A binder at this site must cover aromatic and other nonpolar side chains while also satisfying the charges, hydroxyls and backbone groups scattered among them. The target was a phosphopantetheinyl transferase from Eubacteriales, or possibly one domain of it.

Target sequence: MSTEYMINRCLESINRAYRFEFHVVDMREKDLNLLSVLSDRELEHLDTLKIEKNRIQWVSGRYSVKSALFKYKQDRGVMMDLSCIDVLKNDDSSPYIVQYPDLYVSITHSYPYCIGLVSDNKIGIDLERTSGQKESLIKHFYTLEEQQYLDVFKGKDDYWKQAMILWTRKEAISKLFKLGMRMSFNRLCTLKDTVEKDNYSICLKSFICGEFALSVAAAY

Starting minibinder: MTREELKARLAEVMEKIANNEPLTEEDKEIIREAVKQGIVSPREVYKFAEVENPEIFELIDELIKEEE

Folding the sequences together gives this model.
Amino acid sequence: MSTEYMINRCLESINRAYRFEFHVVDMREKDLNLLSVLSDRELEHLDTLKIEKNRIQWVSGRYSVKSALFKYKQDRGVMMDLSCIDVLKNDDSSPYIVQYPDLYVSITHSYPYCIGLVSDNKIGIDLERTSGQKESLIKHFYTLEEQQYLDVFKGKDDYWKQAMILWTRKEAISKLFKLGMRMSFNRLCTLKDTVEKDNYSICLKSFICGEFALSVAAAY
Amino acid sequence: MTREELKARLAEVMEKIANNEPLTEEDKEIIREAVKQGIVSPREVYKFAEVENPEIFELIDELIKEEE
């Protein structure tokens, strides 16, 4: 069972309850059709990116969101030309669809995967590897309560799985609020499956998919 | 330095971080100023580093304390 298959199954298990459509891209697969869905504005932005990693992430991100949007609109009987849709970034780097400003978008990249979500509800997603993480992560970006929780797992195989579940929850919440750079993770505790913030109840669902932790945050 | 000039210099410094290249004191000042102006967060600087680097950790500790 491939990791990509597990990611798809996990997201399918919650996408109706959390009200989103999604698409997973394997960034290792070279496909000329990925460029065919890009709008002129998306191609113009691509031309400004010099680093191949950033170019692949841009294209994969746009493709994943457009594929999710296609599913979202197809379920509602609407057919569309994806090259006419602009998936761009706000000044805070959050993605949006120019033609559908009432829809919420979230994108995550963790090599080799990229995932795009589209929803009529505030939503965020994050995917991260559970291995190869820097030891300083816990010290700098986790609450004391979370650090105490993680101490139970110290020296065990599950330590980094638990740590990265909490991390992906923080990132998903950050994306949901479009706060990005302005959210202090060491003051955001994500031990519980529900977080109250800014008059929203945020529901969190987390998975371990092979070597990845995956979390989705949705506001009610 | 203008905000646009700062963003351009920051992009260069972030590439050095991603490639695990040594930072000069001037590079570190670009990061400090960018964080001060809200252009980048300590979290984002941390995520750009591909490997464990004590120099980056010291800078991150400094930046987090200043946010408090």
């Amino acid at each position: 069972m491939s990791t990509e298959y597990m990611i798809n199954r996990c997201l399918e298990s919650i996408n109706r309850a959390y009200r989103f459509e999604f698409h997973v891209v394997d960034m290792r697969e070279k496909d000329l059709n990925l460029l065919s869905v890009l709008s002129d504005r998306e191609l113009e932005h691509l031309d400004t990116l010099k680093i191949e990693k950033n170019r692949i992430q841009w294209v994969s991100g746009r493709y994943s969101v457009k594929s999710a949007l296609f599913k979202y609109k197809q379920d509602r009987g609407v057919m569309m030309d994806l090259s006419c849709i602009d998936v761009l970034k706000n000044d805070d780097s959050s993605p949006y669809i120019v033609q559908y400003p009432d829809l919420y978008v979230s994108i995550t990249h963790s090599y080799p995967y990229c995932i795009g979500l589209v929803s009529d509800n505030k939503i965020g997603i994050d995917l991260e590897r559970t291995s190869g993480q820097k030891e300083s992560l816990i010290k700098h970006f986790y609450t004391l309560e979370e650090q105490q929780y993680l101490d139970v797992f110290k020296g065990k195989d599950d330590y980094w799985k638990q740590a990265m579940i909490l991390w992906t929850r923080k990132e998903a919440i950050s994306k949901l609020f479009k706060l990005g750079m302005r959210m202090s993770f060491n003051r955001l505790c994500t031990l519980k499956d529900t977080v109250e913030k800014d008059n929203y109840s945020i529901c969190l669902k987390s998975f371990i998919c092979g070597e990845f932790a995956l979390s989705v945050a949705a506001a009610y | 330095m203008t905000r646009e000039e700062l963003k351009a210099r920051l992009a260069e410094v972030m590439e050095k971080i991603a490639n695990n290249e040594p930072l000069t004191e001037e590079d570190k000042e670009i990061i400090r100023e960018a964080v001060k102006q809200g252009i980048v967060s300590p979290r984002e600087v941390y995520k750009f580093a591909e490997v464990e680097n004590p120099e980056i950790f010291e800078l991150i500790d400094e930046l987090i304390k200043e946010e408090e």

The binder had 68 residues, and every higher residue number below belongs to the target. It made contact through helices 3 and 4 and nearby loops. All structures were computed, and all outcomes came from scoring their interfaces rather than from measurement. Each round mutated the reference, meaning the best design so far, and mutations carried forward only when a variant replaced it.

Round 1 combined S41A, P42M and D61E. S41 had rested on target M181, P42 had grazed F141, and D61 had hydrogen-bonded to H140. Predicted binding was essentially unchanged. A41 kept its contact, M42 settled against F141 and E61 formed a salt bridge with K139, but packing lost at Y46, F57 and I60 may have offset these gains.

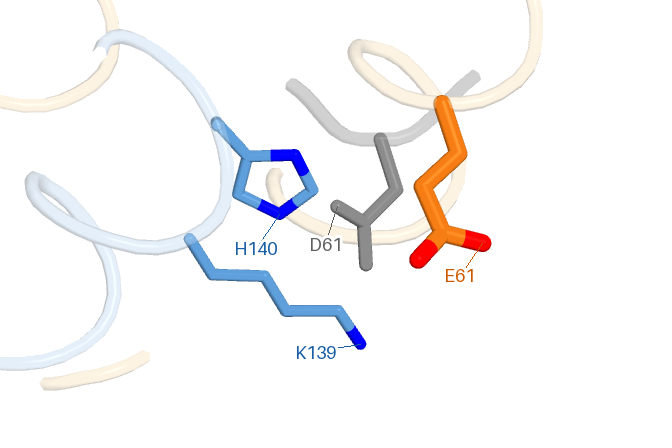
D61E is shown near K139 and H140, with the old side chain gray, the new one orange and target residues blue. Dashes in these pictures mark polar contacts in a single prediction; the text follows the consensus of the predictions, so the two can differ.

Round 2 tried I39L and I64L, where I39 had brushed M181 and I64 had lain against H140 and F141. The predicted effect was neutral. L39 made no lasting contact and L64 kept only H140, suggesting that the lost contacts mattered little.

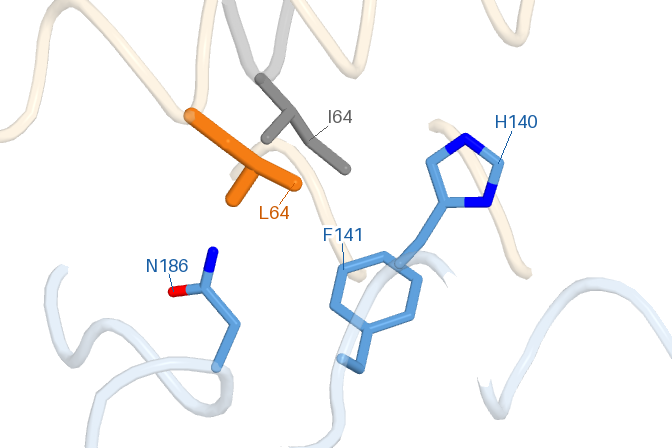
I64L is shown with target H140, F141 and N186.

Round 3 introduced S41M, Y46R and E50K. S41 had touched M181, and E50 had no regular partner. Y46, on helix 3, had nestled among K134, S136, L137 and F141, hydrogen-bonding to the target backbone. The variant was inferior by the score and could not be placed reliably. Losing the aromatic ring was a plausible cause, though not an isolated one.

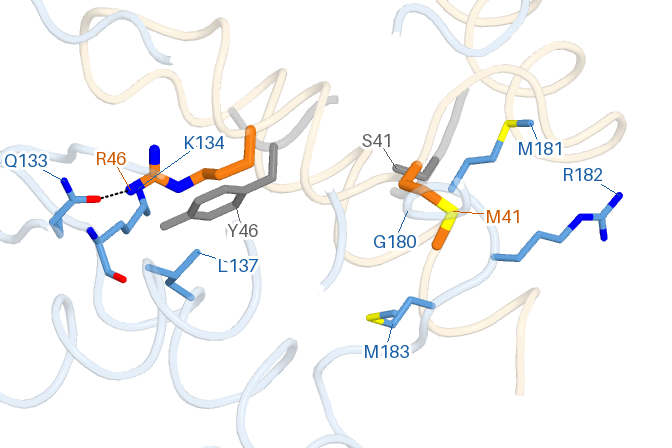
Y46R and S41M appear with target residues including K134, L137 and M181.

Round 4 paired Y46H with I64K, replacing the same tyrosine and the isoleucine beside H140 and F141. The pair was predicted to impair binding, and its position on the target was uncertain. Histidine may have lacked tyrosine's reach, or lysine may have suited the aromatic patch poorly.

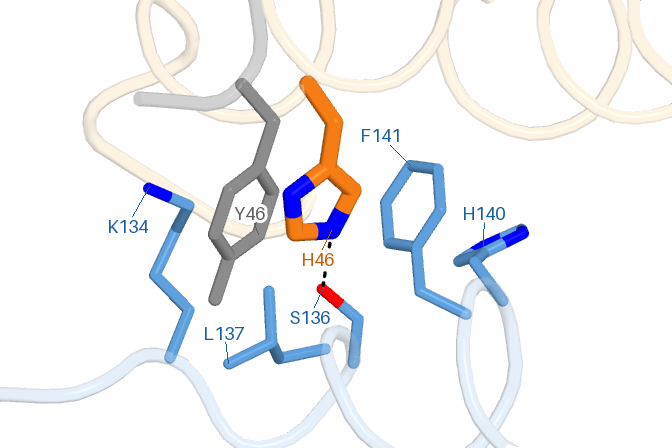
Y46H is drawn with target K134, S136, L137, H140 and F141.

In round 5, P42Y and I60Q altered a proline at the edge of F141 and an isoleucine resting on H140. The predicted effect was negative. No dependable binding geometry emerged, so crowding by tyrosine and loss of nonpolar packing remained conjectures.

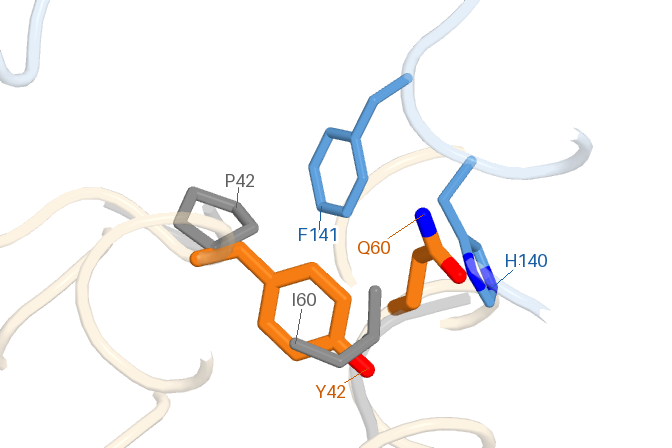
I60Q and P42Y, overlaid on the earlier design's pose, appear beside target H140 and F141.

Round 6 made E44M and D61W. E44 had skimmed M181, while D61 had bonded to H140. The modelled interface held level. M44 had no stable contact, and W61 covered H140 and F141 as I60 and I64 left H140, apparently trading one source of packing for another.

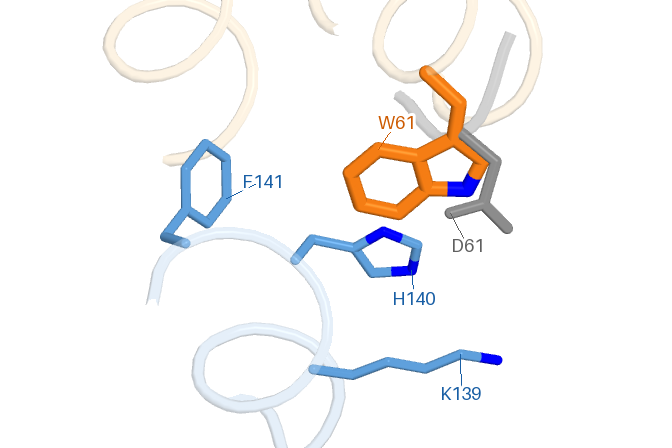
D61W is shown with target K139, H140 and F141.

Round 7 combined P42M, at the proline bordering F141, with F57D on helix 4, where the phenyl ring had lain against K134, S136 and H140. The modelled interface improved greatly, and this variant became the reference. M42 only grazed F141, while D57 hydrogen-bonded to S136. Y46 also reached H140 and E52 bonded to the E135 backbone, although I64 lost F141. A small hydrogen-bond acceptor probably suited this polar spot better than a ring, but neither mutation was tested alone.

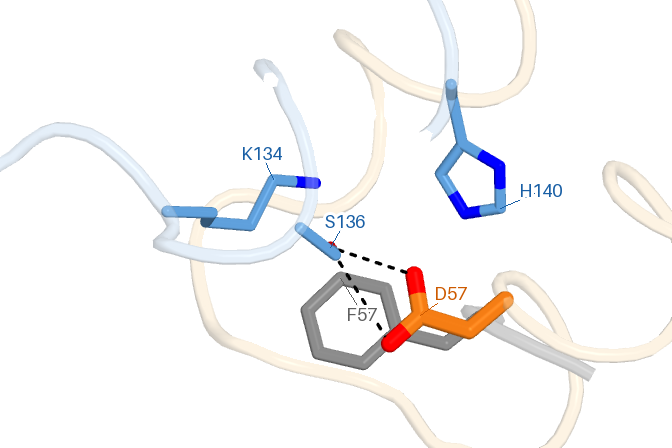
F57D is drawn with target K134, S136 and H140.

Round 8 brought S41A, P54E and D61E. In the reference, S41 and P54 had no persistent contacts, and D61 only skirted K139 and H140. The set was predicted to improve binding, and all three were carried forward. A41 and E54 stayed unengaged, but E61 leaned on H140, and packing appeared between I60 and F141 and between R43 and E171. Glutamate's longer reach may have helped, though S41A and D61E had brought no net gain in round 1, so the background or P54E could have mattered.

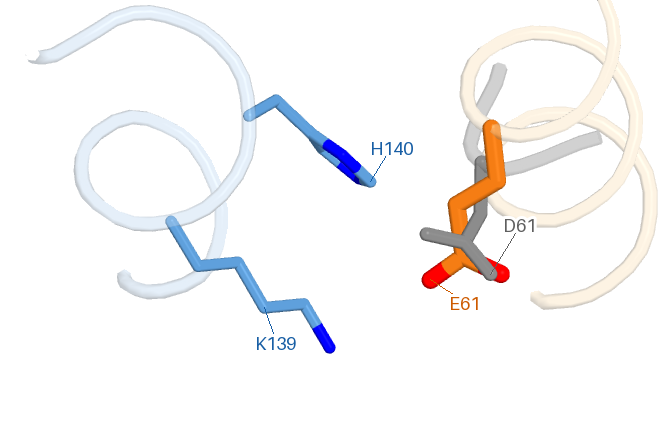
D61E appears beside target K139 and H140.

Round 9 tested F48Q and E50A. F48 had made no sustained target contact, and E50 had only brushed K134. The result was superior by the score and became the reference. Q48 and A50 behaved like their predecessors, so the contacts did not explain the gain.

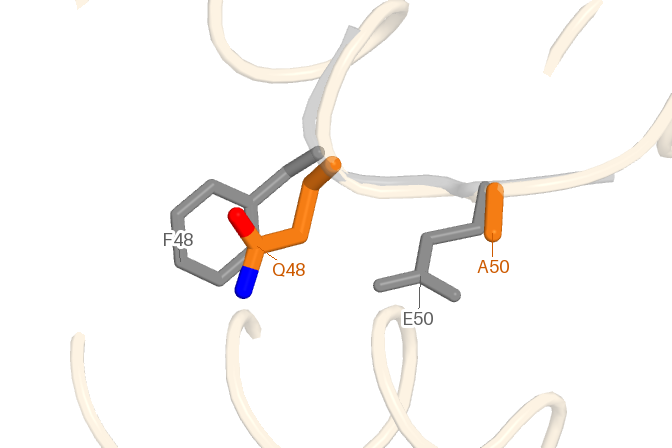
E50A and F48Q are shown, with no target residue near enough to draw.

Round 10 made K47R and A49L. K47 had formed a salt bridge with E128 and lain along W167, while the A49 backbone had bonded to K134. The modelled interface deteriorated sharply. Both replacements kept those contacts, and L49 added packing against K134, but the Y46 backbone lost its bond to K134 and R43 lost packing with E171. The extra bulk may have displaced these neighbours.

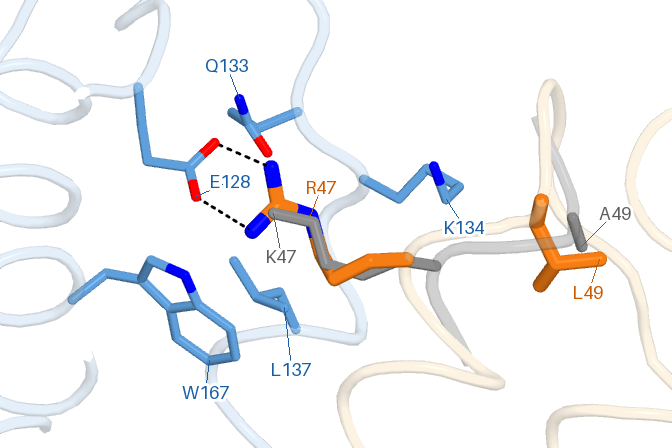
K47R and A49L appear with target residues including E128, K134 and W167.

Round 11 paired D57T with E68Q. D57 by now hydrogen-bonded to both S136 and H140, whereas E68 scarcely met R187. The predicted effect was strongly negative. Q68 remained peripheral, T57 lost both bonds, and Y46 and I60 lost packing around H140. Threonine probably could not reproduce the carboxylate's bonding geometry.

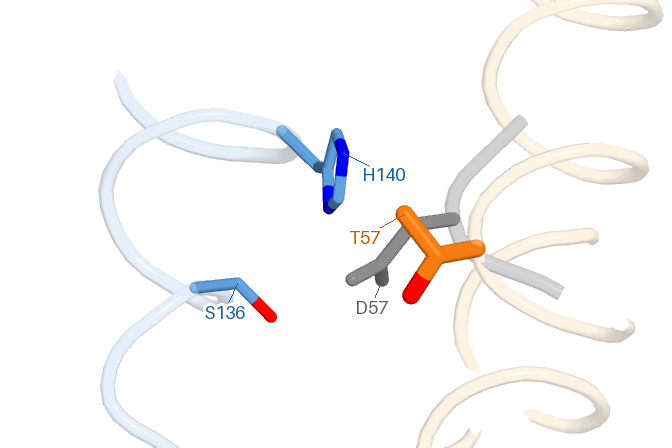
D57T is shown with target S136 and H140.

Round 12 introduced Q37E, I60W and E67S. Q37 had grazed R182, I60 had covered H140 and F141, and E67 had hydrogen-bonded to S184. This variant was far inferior by the score. W60 kept both partners, but E37 and S67 had none, and the Y46–L137, D57–S136 and E61–K139 polar links disappeared. The large indole may have shifted helix 4, while serine was perhaps too short to reach S184.

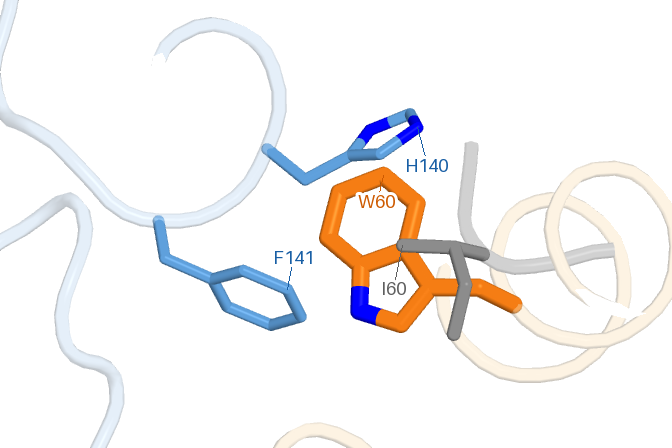
I60W is drawn beside target H140 and F141.

Round 13 tried E44V and A49S, where E44 had rested on M181 and the A49 backbone had bonded to K134. Predicted binding stayed about the same. V44 left M181, while S49 preserved the bond, consistent with a backbone contact that tolerated another small side chain.

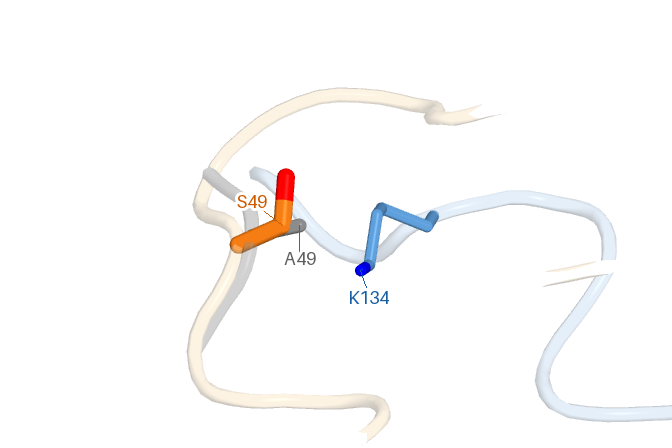
A49S appears with target K134.

In round 14, A41I and A50W replaced loop alanines, the first lying against M181 and the second just reaching K134. The modelled interface deteriorated. I41 lost M181 and W50 gained nothing, suggesting that the added bulk found no useful surface to cover.

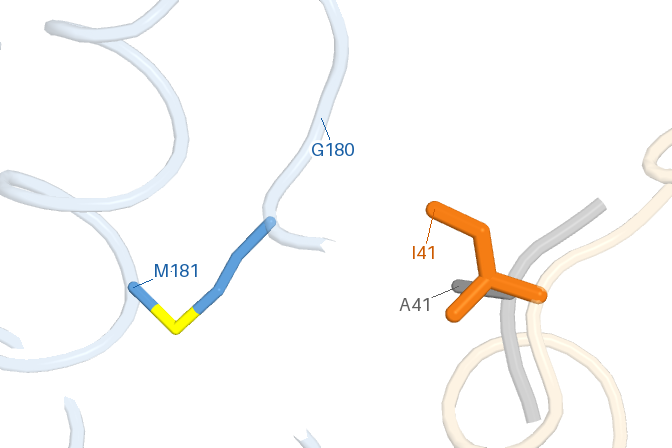
A41I is shown with target G180 and M181.

Round 15 combined R3K and R43E. R3 had no regular target partner. R43 had lain against F141, W167 and F185, formed a salt bridge with E171, and hydrogen-bonded to S174 and the G180 backbone. Despite the charge reversal, the predicted effect was neutral. K3 stayed unengaged and A41 lost M181, while E43 gave up the polar links but kept the aromatic contacts. The hydrocarbon stretch common to arginine and glutamate may therefore have mattered more than charge.

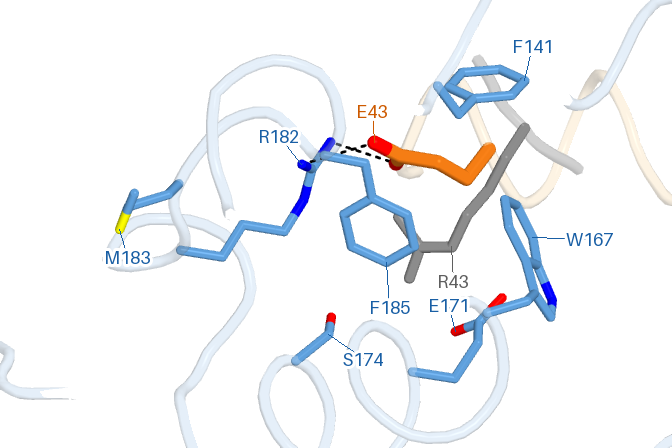
R43E is drawn among target residues including F141, W167, E171 and F185.

Round 16 made V40M, A49E and E52L, all in loops. V40 had skimmed M181 and the A49 backbone had bonded to K134. E52 had lain along K134, hydrogen-bonding to the S136 side chain and the backbone of E135 and S136. The mutations were predicted to impair binding severely, leaving no trustworthy placement. Leucine's inability to make those bonds was a likely contributor, though a larger residue at position 49 could also have hurt.

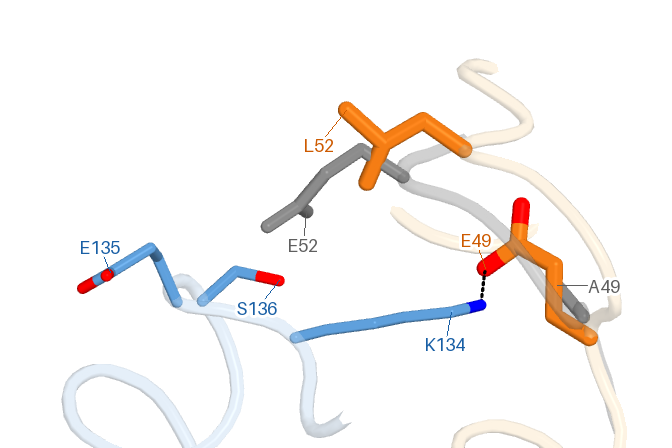
E52L and A49E appear with target K134, E135 and S136.

Round 17 tested Y46W, V51Y and D57T. Y46 had spanned the surface from K134 to F141, V51 had brushed K134, and D57 had bonded to S136 and H140. The modelled interface deteriorated markedly. W46 kept its packing but lost the bond to the L137 backbone, Y51 stayed marginal, and T57 lost its hydrogen bonds. The parallel with round 11 pointed toward D57T without clearing the other mutations.

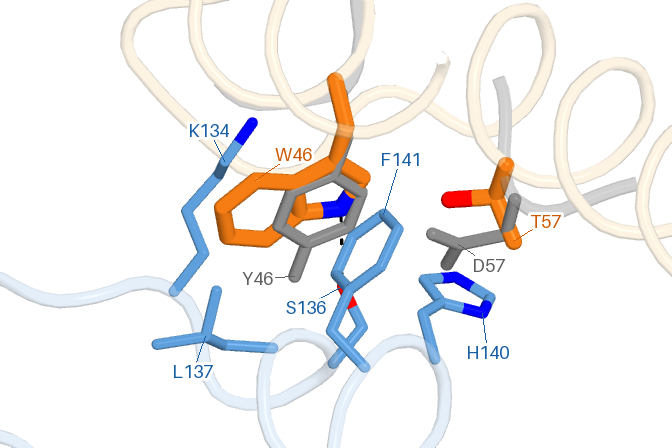
Y46W and D57T are shown with target K134, S136, L137, H140 and F141.

Round 18 paired A41G with E67R, where A41 had touched M181 and E67 had bonded to S184. The predicted effect was negative. R67 kept that bond, but G41 hardly reached M181, and R43 lost its S174 bond and E171 packing while gaining a bond to the M183 backbone. A looser loop may have shifted R43, or R67 may have been disfavoured near the positive R187.

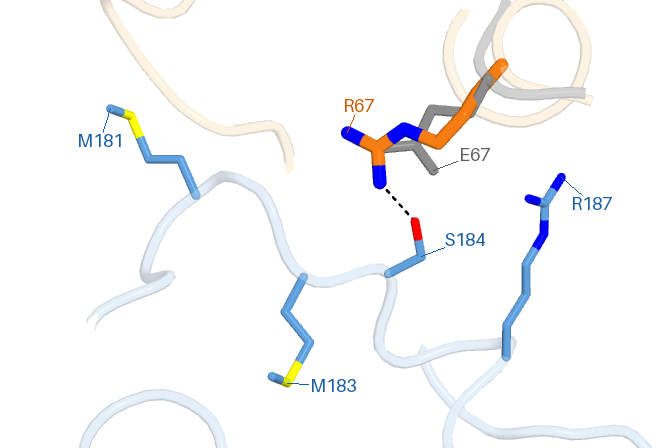
E67R is drawn with target M181, M183, S184 and R187.

The best design overall was the reference from round 9, far superior to the start by the score and with a confidently modelled interface. It carried S41A, P42M, F48Q, E50A, P54E, F57D and D61E.

Final sequence: MTREELKARLAEVMEKIANNEPLTEEDKEIIREAVKQGIVAMREVYKQAAVENEEIDELIEELIKEEE

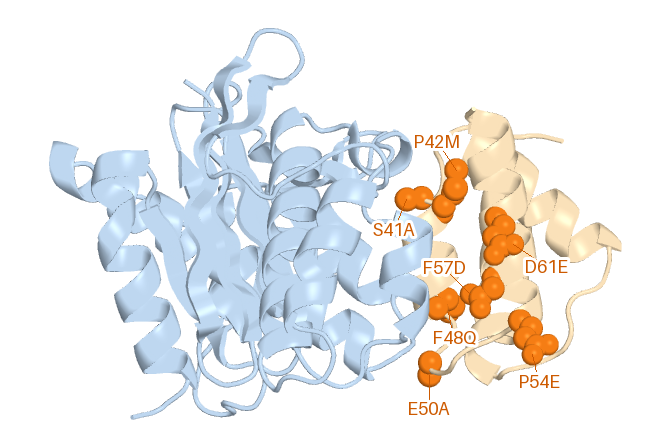
The final complex is shown with the target pale blue, the binder pale orange and side chains that differ from the start as orange spheres.

The predictions favoured a binder that met the target's K134–F141 stretch with both an aromatic ring and well-placed carboxylates. Tyrosine at binder position 46 supplied packing and hydrogen bonds, aspartate at 57 engaged S136 and H140, and glutamate at 52 held the E135–S136 backbone. Along helix 4, the preferred design used medium-sized aliphatic residues at 60 and 64 around H140, with glutamates at 61 and 67 reaching K139 and S184. Lysine at 47 paired with E128, while position 43 seemed to need a chain able to lie against F141, W167 and F185 more than a particular charge. Alanine or serine suited positions 41 and 49.

The predictions disfavoured variants that replaced Y46, removed the carboxylate at 52, 57 or 67, put glutamine or tryptophan at 60, or added bulk at 41, 49 or 50. Because every round changed more than one residue, these preferences were inferences from combinations, best supported where a pattern recurred, as at positions 46 and 57.